The target is a Mur ligase central domain-containing protein from Bacteroidota.

Target sequence: MTASIYQQSIDKQRVIITGGQSGLITNMVRHVLTSNQRKYDFFSDGQLESFLTDAPVLIIEAQHQLADYHHHILLLTDNPTGELKELEKIADATPKGGIIIYPELNKELKALATRERPDVQVIPYNIYKHEKQQNKTILITSTNEKFPIALNTTNELACVGAARELLKKIGISSGQFYRAVSTFQS

Starting minibinder sequence: MSKEARERYRERRRERLEEWLEADEEDGEGGEDEEEDEELKKDVKERMEQQFQYYDEIFEAAEEAQ

The two are predicted to dock like this:
Amino acid sequence: MTASIYQQSIDKQRVIITGGQSGLITNMVRHVLTSNQRKYDFFSDGQLESFLTDAPVLIIEAQHQLADYHHHILLLTDNPTGELKELEKIADATPKGGIIIYPELNKELKALATRERPDVQVIPYNIYKHEKQQNKTILITSTNEKFPIALNTTNELACVGAARELLKKIGISSGQFYRAVSTFQS
Amino acid sequence: MSKEARERYRERRRERLEEWLEADEEDGEGGEDEEEDEELKKDVKERMEQQFQYYDEIFEAAEEAQ
Repeated sequence: MTASIYQQSIDKQRVIITGGQSGLITNMVRHVLTSNQRKYDFFSDGQLESFLTDAPVLIIEAQHQLADYHHHILLLTDNPTGELKELEKIADATPKGGIIIYPELNKELKALATRERPDVQVIPYNIYKHEKQQNKTILITSTNEKFPIALNTTNELACVGAARELLKKIGISSGQFYRAVSTFQS
Repeated sequence: MSKEARERYRERRRERLEEWLEADEEDGEGGEDEEEDEELKKDVKERMEQQFQYYDEIFEAAEEAQ
């Protein structure tokens, strides 16, 4: 008898990343976690790629049957594959102390995410603050530090924003993020 | 689950969270970033403990309803 992903991860922080940007955001998040030697579990497309008994975080990239995972953090990304009312039901299932992260410029997901839910934190993401120098993109941190990165498209920079908001909520510091993202290649 | 098994489960869960938050502490840089990092770790710890407490309450309520 095979236990569900939820039953196998009952003692872990469960994070769902869903929507059209989920692949790139997941790759960035995993790169940062690996670069900072975090032991984490990853589930995608019905396959559990790792399951470590001492890992406190499970990253779930999924598009369907989201209710089965019982998330603590829900990262909604642009171009969702499911119906908005189904995503609203998933957002409604967010527990007290849970978090919903959503793309700021998507009006439908913004309305869904910002609906009042007691003790649920709601965080927008957008294109990460940057400047262009010649053919380089330079991220500009909240303390005005500058980090060159290999990414340059609007979609990629929005995904950087999403990854940063998520990683903050699972304990990755600013320095840990920027140094790792500087080595990320899409 | 017995009371003793429940307590061991909670202790292991807390230990794993502490190890996660302490990983790569050498990257702290010092100075202003160090204060921001400590607030971030404190916030994550408090939030996750609150989430686990909510789950524990649901589990306990289900056992009492039996």

All structures are computed, and each effect reflects how favorable a predicted interface looks, not a measurement.

R16E+W20N+E29V+E60K is predicted to be strongly deleterious relative to the starting baseline, and the binder has no reliable placement. Binder R16 and E29 give up salt bridges to target D11 and R179, respectively, and E16 could repel D11. The binder also loses the W20 ring, which lies against target L33, R38, Y40, P56 and V57. Binder E60 has no lasting contact to lose. The swaps' separate effects are unknown.

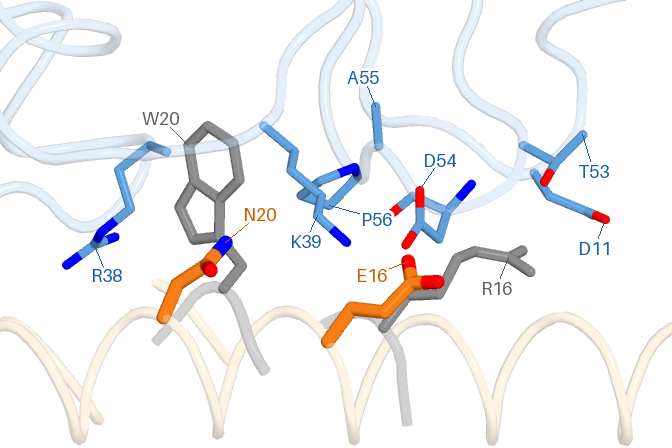
W20N and R16E near target D11, R38, D54 and P56, with old side chains gray, new ones orange and target residues blue. Dashes in these pictures mark polar contacts in a single prediction; the description keeps to bonds found in a majority of the models.

V44A+Q51M+F52I+Y55F is predicted to destabilize the complex greatly, leaving the binding mode uncertain. In the baseline's second helix, V44 rests on target K169 and I170, and Q51 hydrogen-bonds to target Q13 and the G97 backbone. Alanine offers less surface and methionine lacks glutamine's amide, so either could contribute. Binder F52 and Y55 only graze the target.

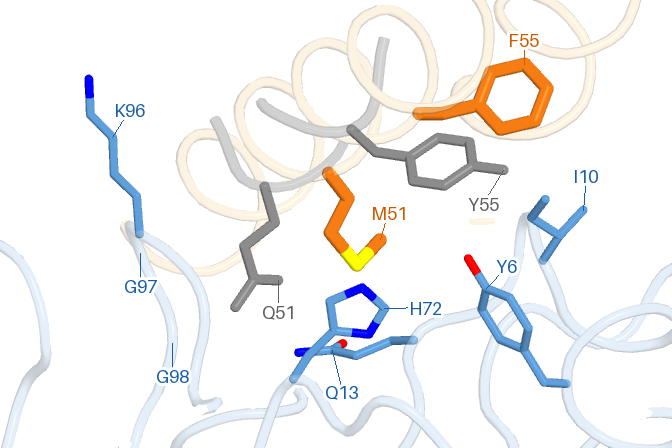
Q51M and Y55F with target Y6, Q13, H72 and G97.

The mutant D27Q+E29Y+L40D+Y55W is predicted to be neutral. The larger binder W55 packs against target Y6 and I10 and hydrogen-bonds to H72, and new hydrogen bonds form elsewhere with target S174 and Q176. However, binder position 29 loses its salt bridge to target R179, position 40 loses most of its packing on K168 and G171, and position 27 loses a faint contact. Gains and losses may cancel, and the baseline stays.

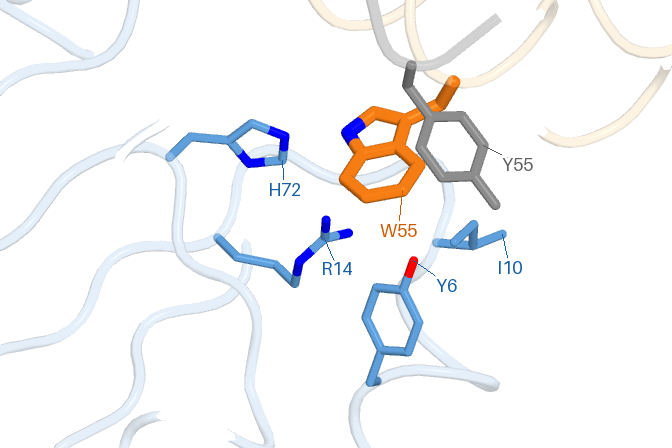
Y55W with target Y6, I10, R14 and H72.

For W20Q+D24E+D37V+F52W, the predicted effect is strongly deleterious, and no clear pose emerges. Glutamine cannot cover the surface that binder W20 does. The other swaps lengthen binder D24, which pairs with target R38, remove the charge of D37 beside target S173, and add bulk at position 52. The penalty may be shared among them.

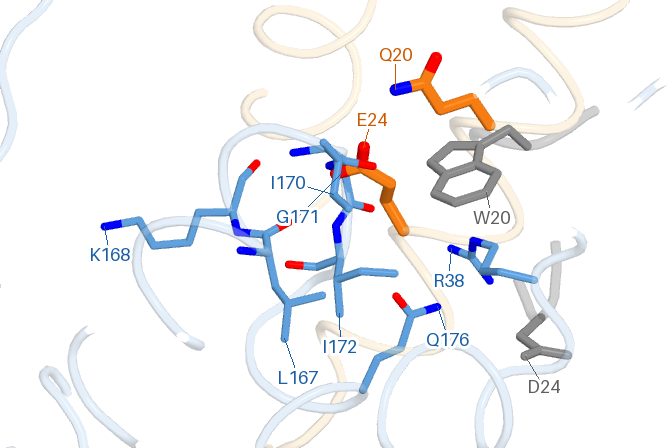
W20Q and D24E overlaid on the baseline pose, near target R38, I170 and Q176.

D33E alone is predicted to be neutral and is not kept. Binder D33 has no persistent contact, whereas the longer glutamate hydrogen-bonds to target T143 and touches S174. It also approaches target E145, and repulsion between the acids may offset the gain.

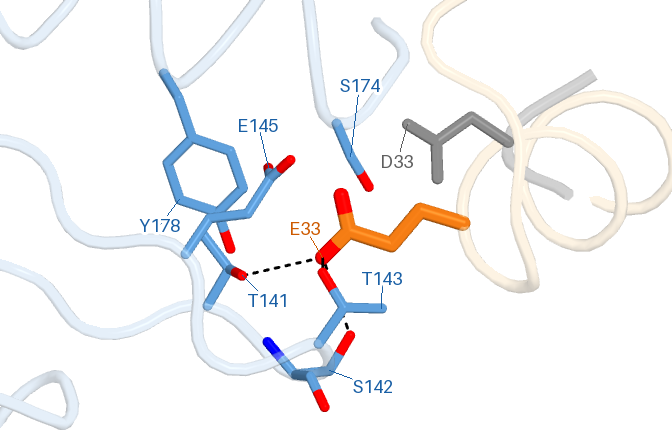
D33E with target T143, E145 and S174.

R47W+Q51K is predicted to destabilize the complex severely, with no dependable pose. Binder R47 and Q51, a helical turn apart, both hydrogen-bond to target Q13, and they reach the backbones of target K169 and G97, respectively. Rigid tryptophan and donor-only lysine probably cannot reproduce this network.

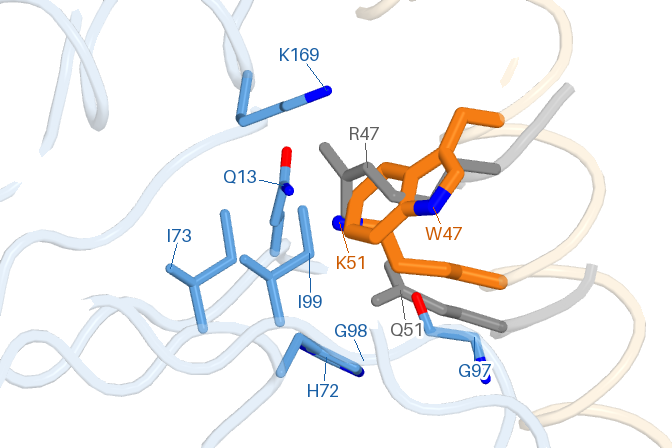
R47W and Q51K with target Q13, G97, I99 and K169.

W20Q+D27E+D33E+M48N is predicted to be highly deleterious, and the model cannot settle on a placement. The binder loses the W20 ring and the methionine that rests on target Q13, while D27 has only a marginal contact with target R179. Since D33E is neutral by itself, the other swaps or their combination are the likelier cause.

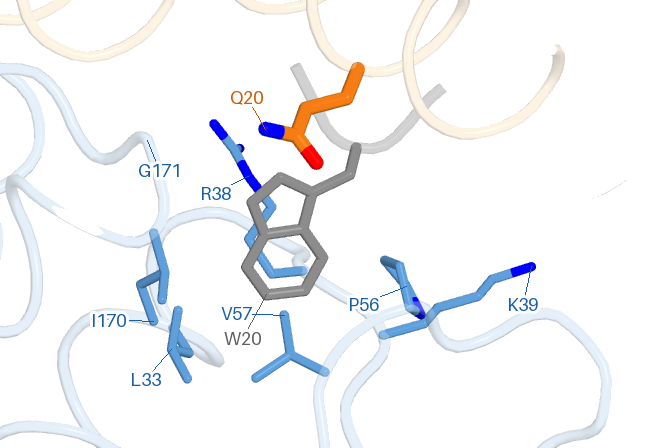
W20Q overlaid on the baseline pose, among target L33, R38, P56 and I170.

A large destabilization is predicted for R16I+A23Y+R47D+Y54D, whose pose is unresolved. Isoleucine cannot keep binder R16's salt bridge to target D11, and aspartate is probably too short for R47's hydrogen bonds. The binder also loses the Y54 ring against target P95 and K96, and a tyrosine at position 23 may crowd target R38.

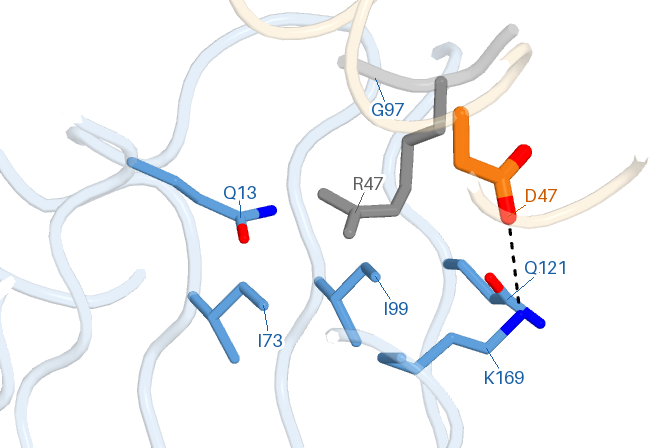
R47D with target Q13, I99 and K169.

G28N+D37Q is predicted to be beneficial and becomes the baseline. The new side chains do little directly: binder N28 brushes target R179, and binder Q37 brushes S173 and Q176. Elsewhere, binder E36 gains a salt bridge to target R164 and packing on S173, and D24 hydrogen-bonds to target Q176, while W20 and A23 lose some contacts. Removing a neighboring acid or restraining the loop may help position E36.

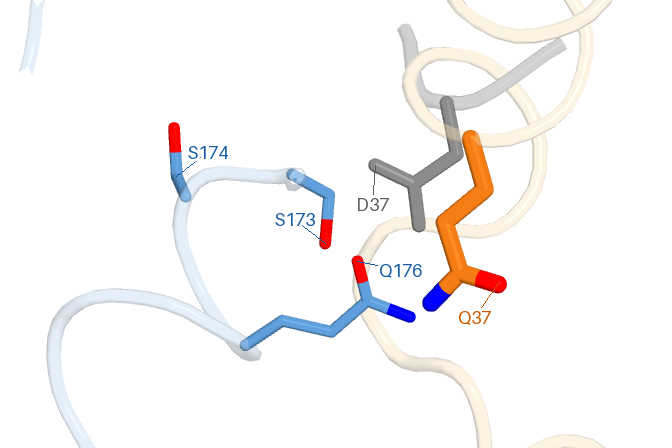
D37Q with target S173, S174 and Q176.

D27E+L40N is predicted to destabilize the complex. Binder E27 makes a backbone hydrogen bond to target R179, and N40 trades leucine's packing on target G171 and S173 for a hydrogen bond to the K168 backbone. The pose moves. Binder W20 regains contacts, but the salt bridges from binder R16 to target D11 and from E36 to target R164 break. The shift may matter more than polarity at position 40, since an earlier mutant carrying L40D is neutral.

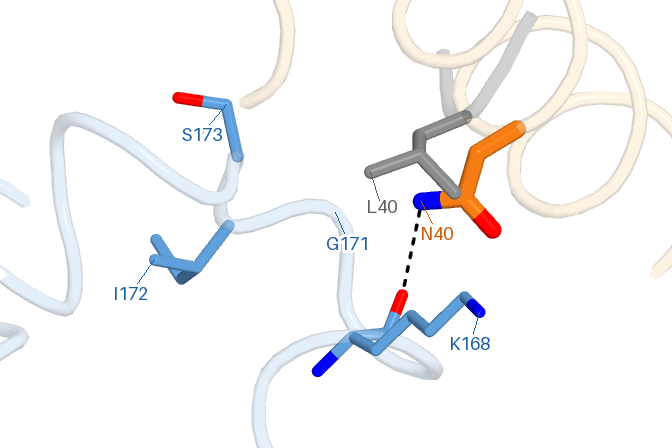
L40N with target K168, G171 and S173.

On its own, W20Q is predicted to be deleterious. In the baseline, the tryptophan covers target L33, R38, P56, V57 and I170 and hydrogen-bonds to the K39 backbone. Glutamine retains only the packing on R38, and binder Y9 and D24 also lose contacts. It apparently gives up the hydrophobic surface without supplying a hydrogen bond in return.

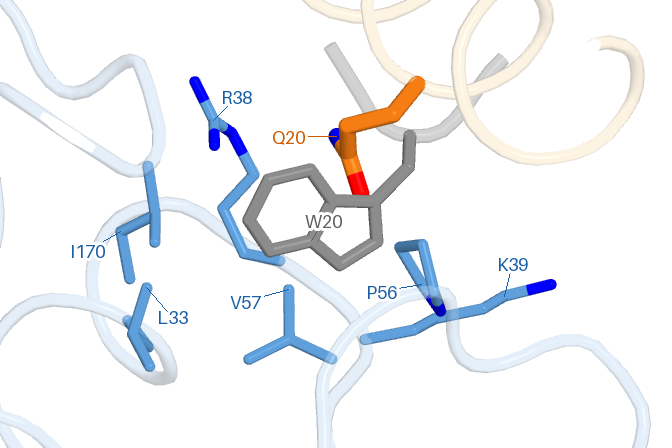
W20Q with target L33, R38, K39, P56, V57 and I170.

E36A+F52K is predicted to be strongly deleterious, with no credible pose. Alanine cannot make binder E36's salt bridge to target R164 or its side-chain hydrogen bonding to S174. Binder F52 lies against target K12, where a lysine would bring like charges together. Either swap could account for the result.

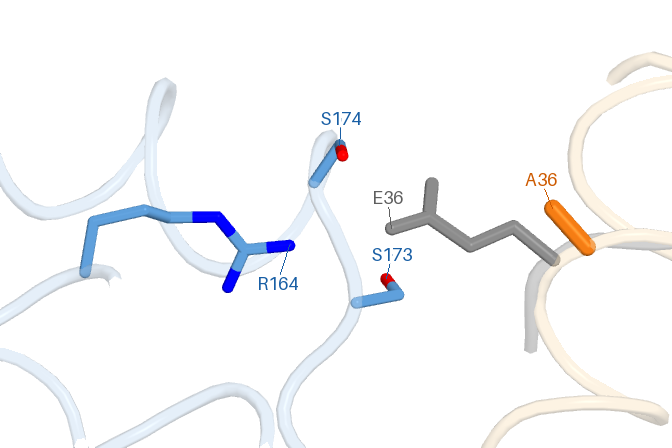
E36A with target R164, S173 and S174.

Y9R is predicted to stabilize the complex and is carried forward. In the binder's first helix, tyrosine only packs against target D11, whereas arginine adds a salt bridge. Binder R13 also pairs with D11, taking over from R16, and binder Q51 and Y55 gain packing on target G98 and H70, respectively. Charge complementarity around D11 is the likely reason.

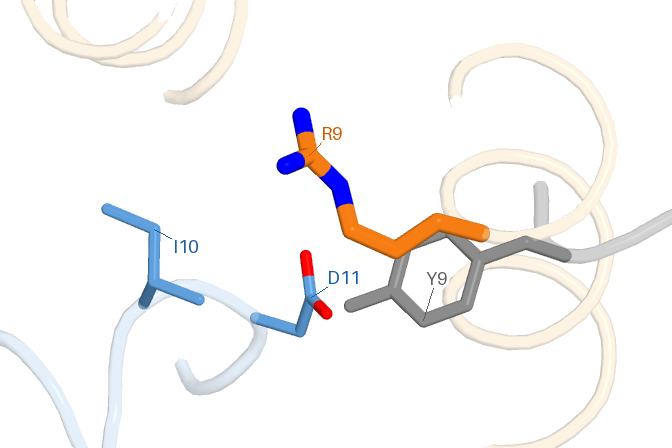
Y9R with target I10 and D11.

The mutant W20N+D24G+E26S+M48A is predicted to be beneficial and becomes the baseline. Binder N20 loses tryptophan's packing on target L33, V57 and I170, but keeps the hydrogen bonds to R38 and the K39 backbone and sits against R38, K39 and P56. Binder L17 now packs on target P56, and A23 makes a backbone hydrogen bond to R38. Binder G24 gives up the bonds to target R38 and Q176, A48 leaves target Q13, and position 26 still makes no lasting contact.

The shorter asparagine may suit this backbone better than glutamine, perhaps helped by a more flexible loop. The contacts do not fully explain the gain, however, and W20N also appears in the strongly deleterious first mutant, so it cannot be credited alone.

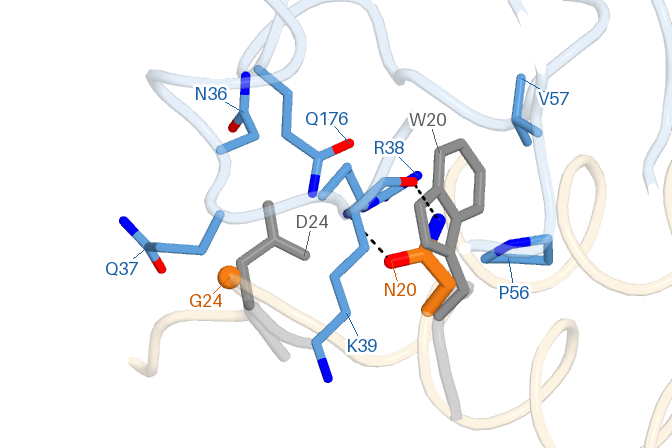
W20N and D24G with target N36, R38, K39, P56 and Q176.

D33E+D43E is predicted to destabilize the complex greatly, leaving no well-defined pose. In this baseline, binder D33 hydrogen-bonds to target S173 and the G175 backbone, while D43 only skims target K169. D33E is neutral earlier, when the position has no contacts, but its extra length may now spoil an established fit. A role for D43E cannot be excluded.

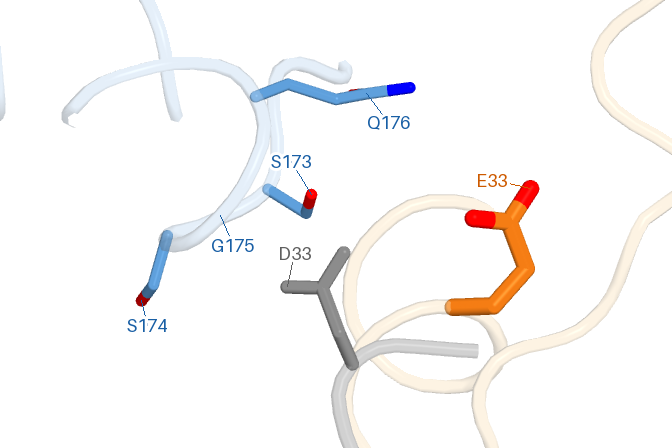
D33E overlaid on the baseline pose, beside target S173, S174 and G175.

The best design is Y9R+W20N+D24G+E26S+G28N+D37Q+M48A. Its modelled interface is confident and predicted to be far more favorable than that of the start.

Final sequence: MSKEARERRRERRRERLEENLEAGESDNEGGEDEEEQEELKKDVKERAEQQFQYYDEIFEAAEEAQ

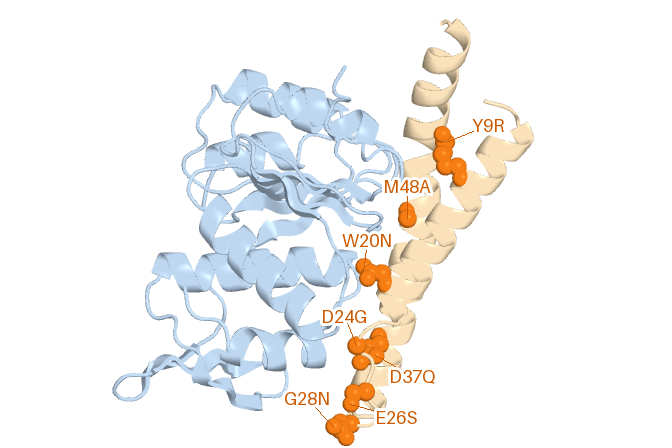
The final complex, with the target pale blue, the binder pale orange and side chains that differ from the start as orange spheres.

The predictions favor positive charge facing target D11, supplied by binder R9 and R13. Near target R38, K39 and P56, they favor a residue at binder position 20 that keeps the hydrogen bonding: tryptophan, or asparagine together with its accompanying swaps, rather than glutamine.

On the second helix, they favor the acids D33 and E36 facing target R164 and S173–G175, and R47 and Q51 hydrogen-bonding to target Q13 and the K169 and G97 backbones. Binder L40 and V44 supply nonpolar packing on target I170, G171 and S173. The aromatics F52, Y54, Y55 and F59 cover target I10–K12, H70–H72 and P95.

The predictions argue against removing the E36 carboxylate, replacing R47 and Q51, or lengthening D33 once it is engaged, though these cautions all rest on combined swaps. They also suggest avoiding like charges near target D11, K12 and E145, and new hydrogen bonds that come at the cost of existing salt bridges.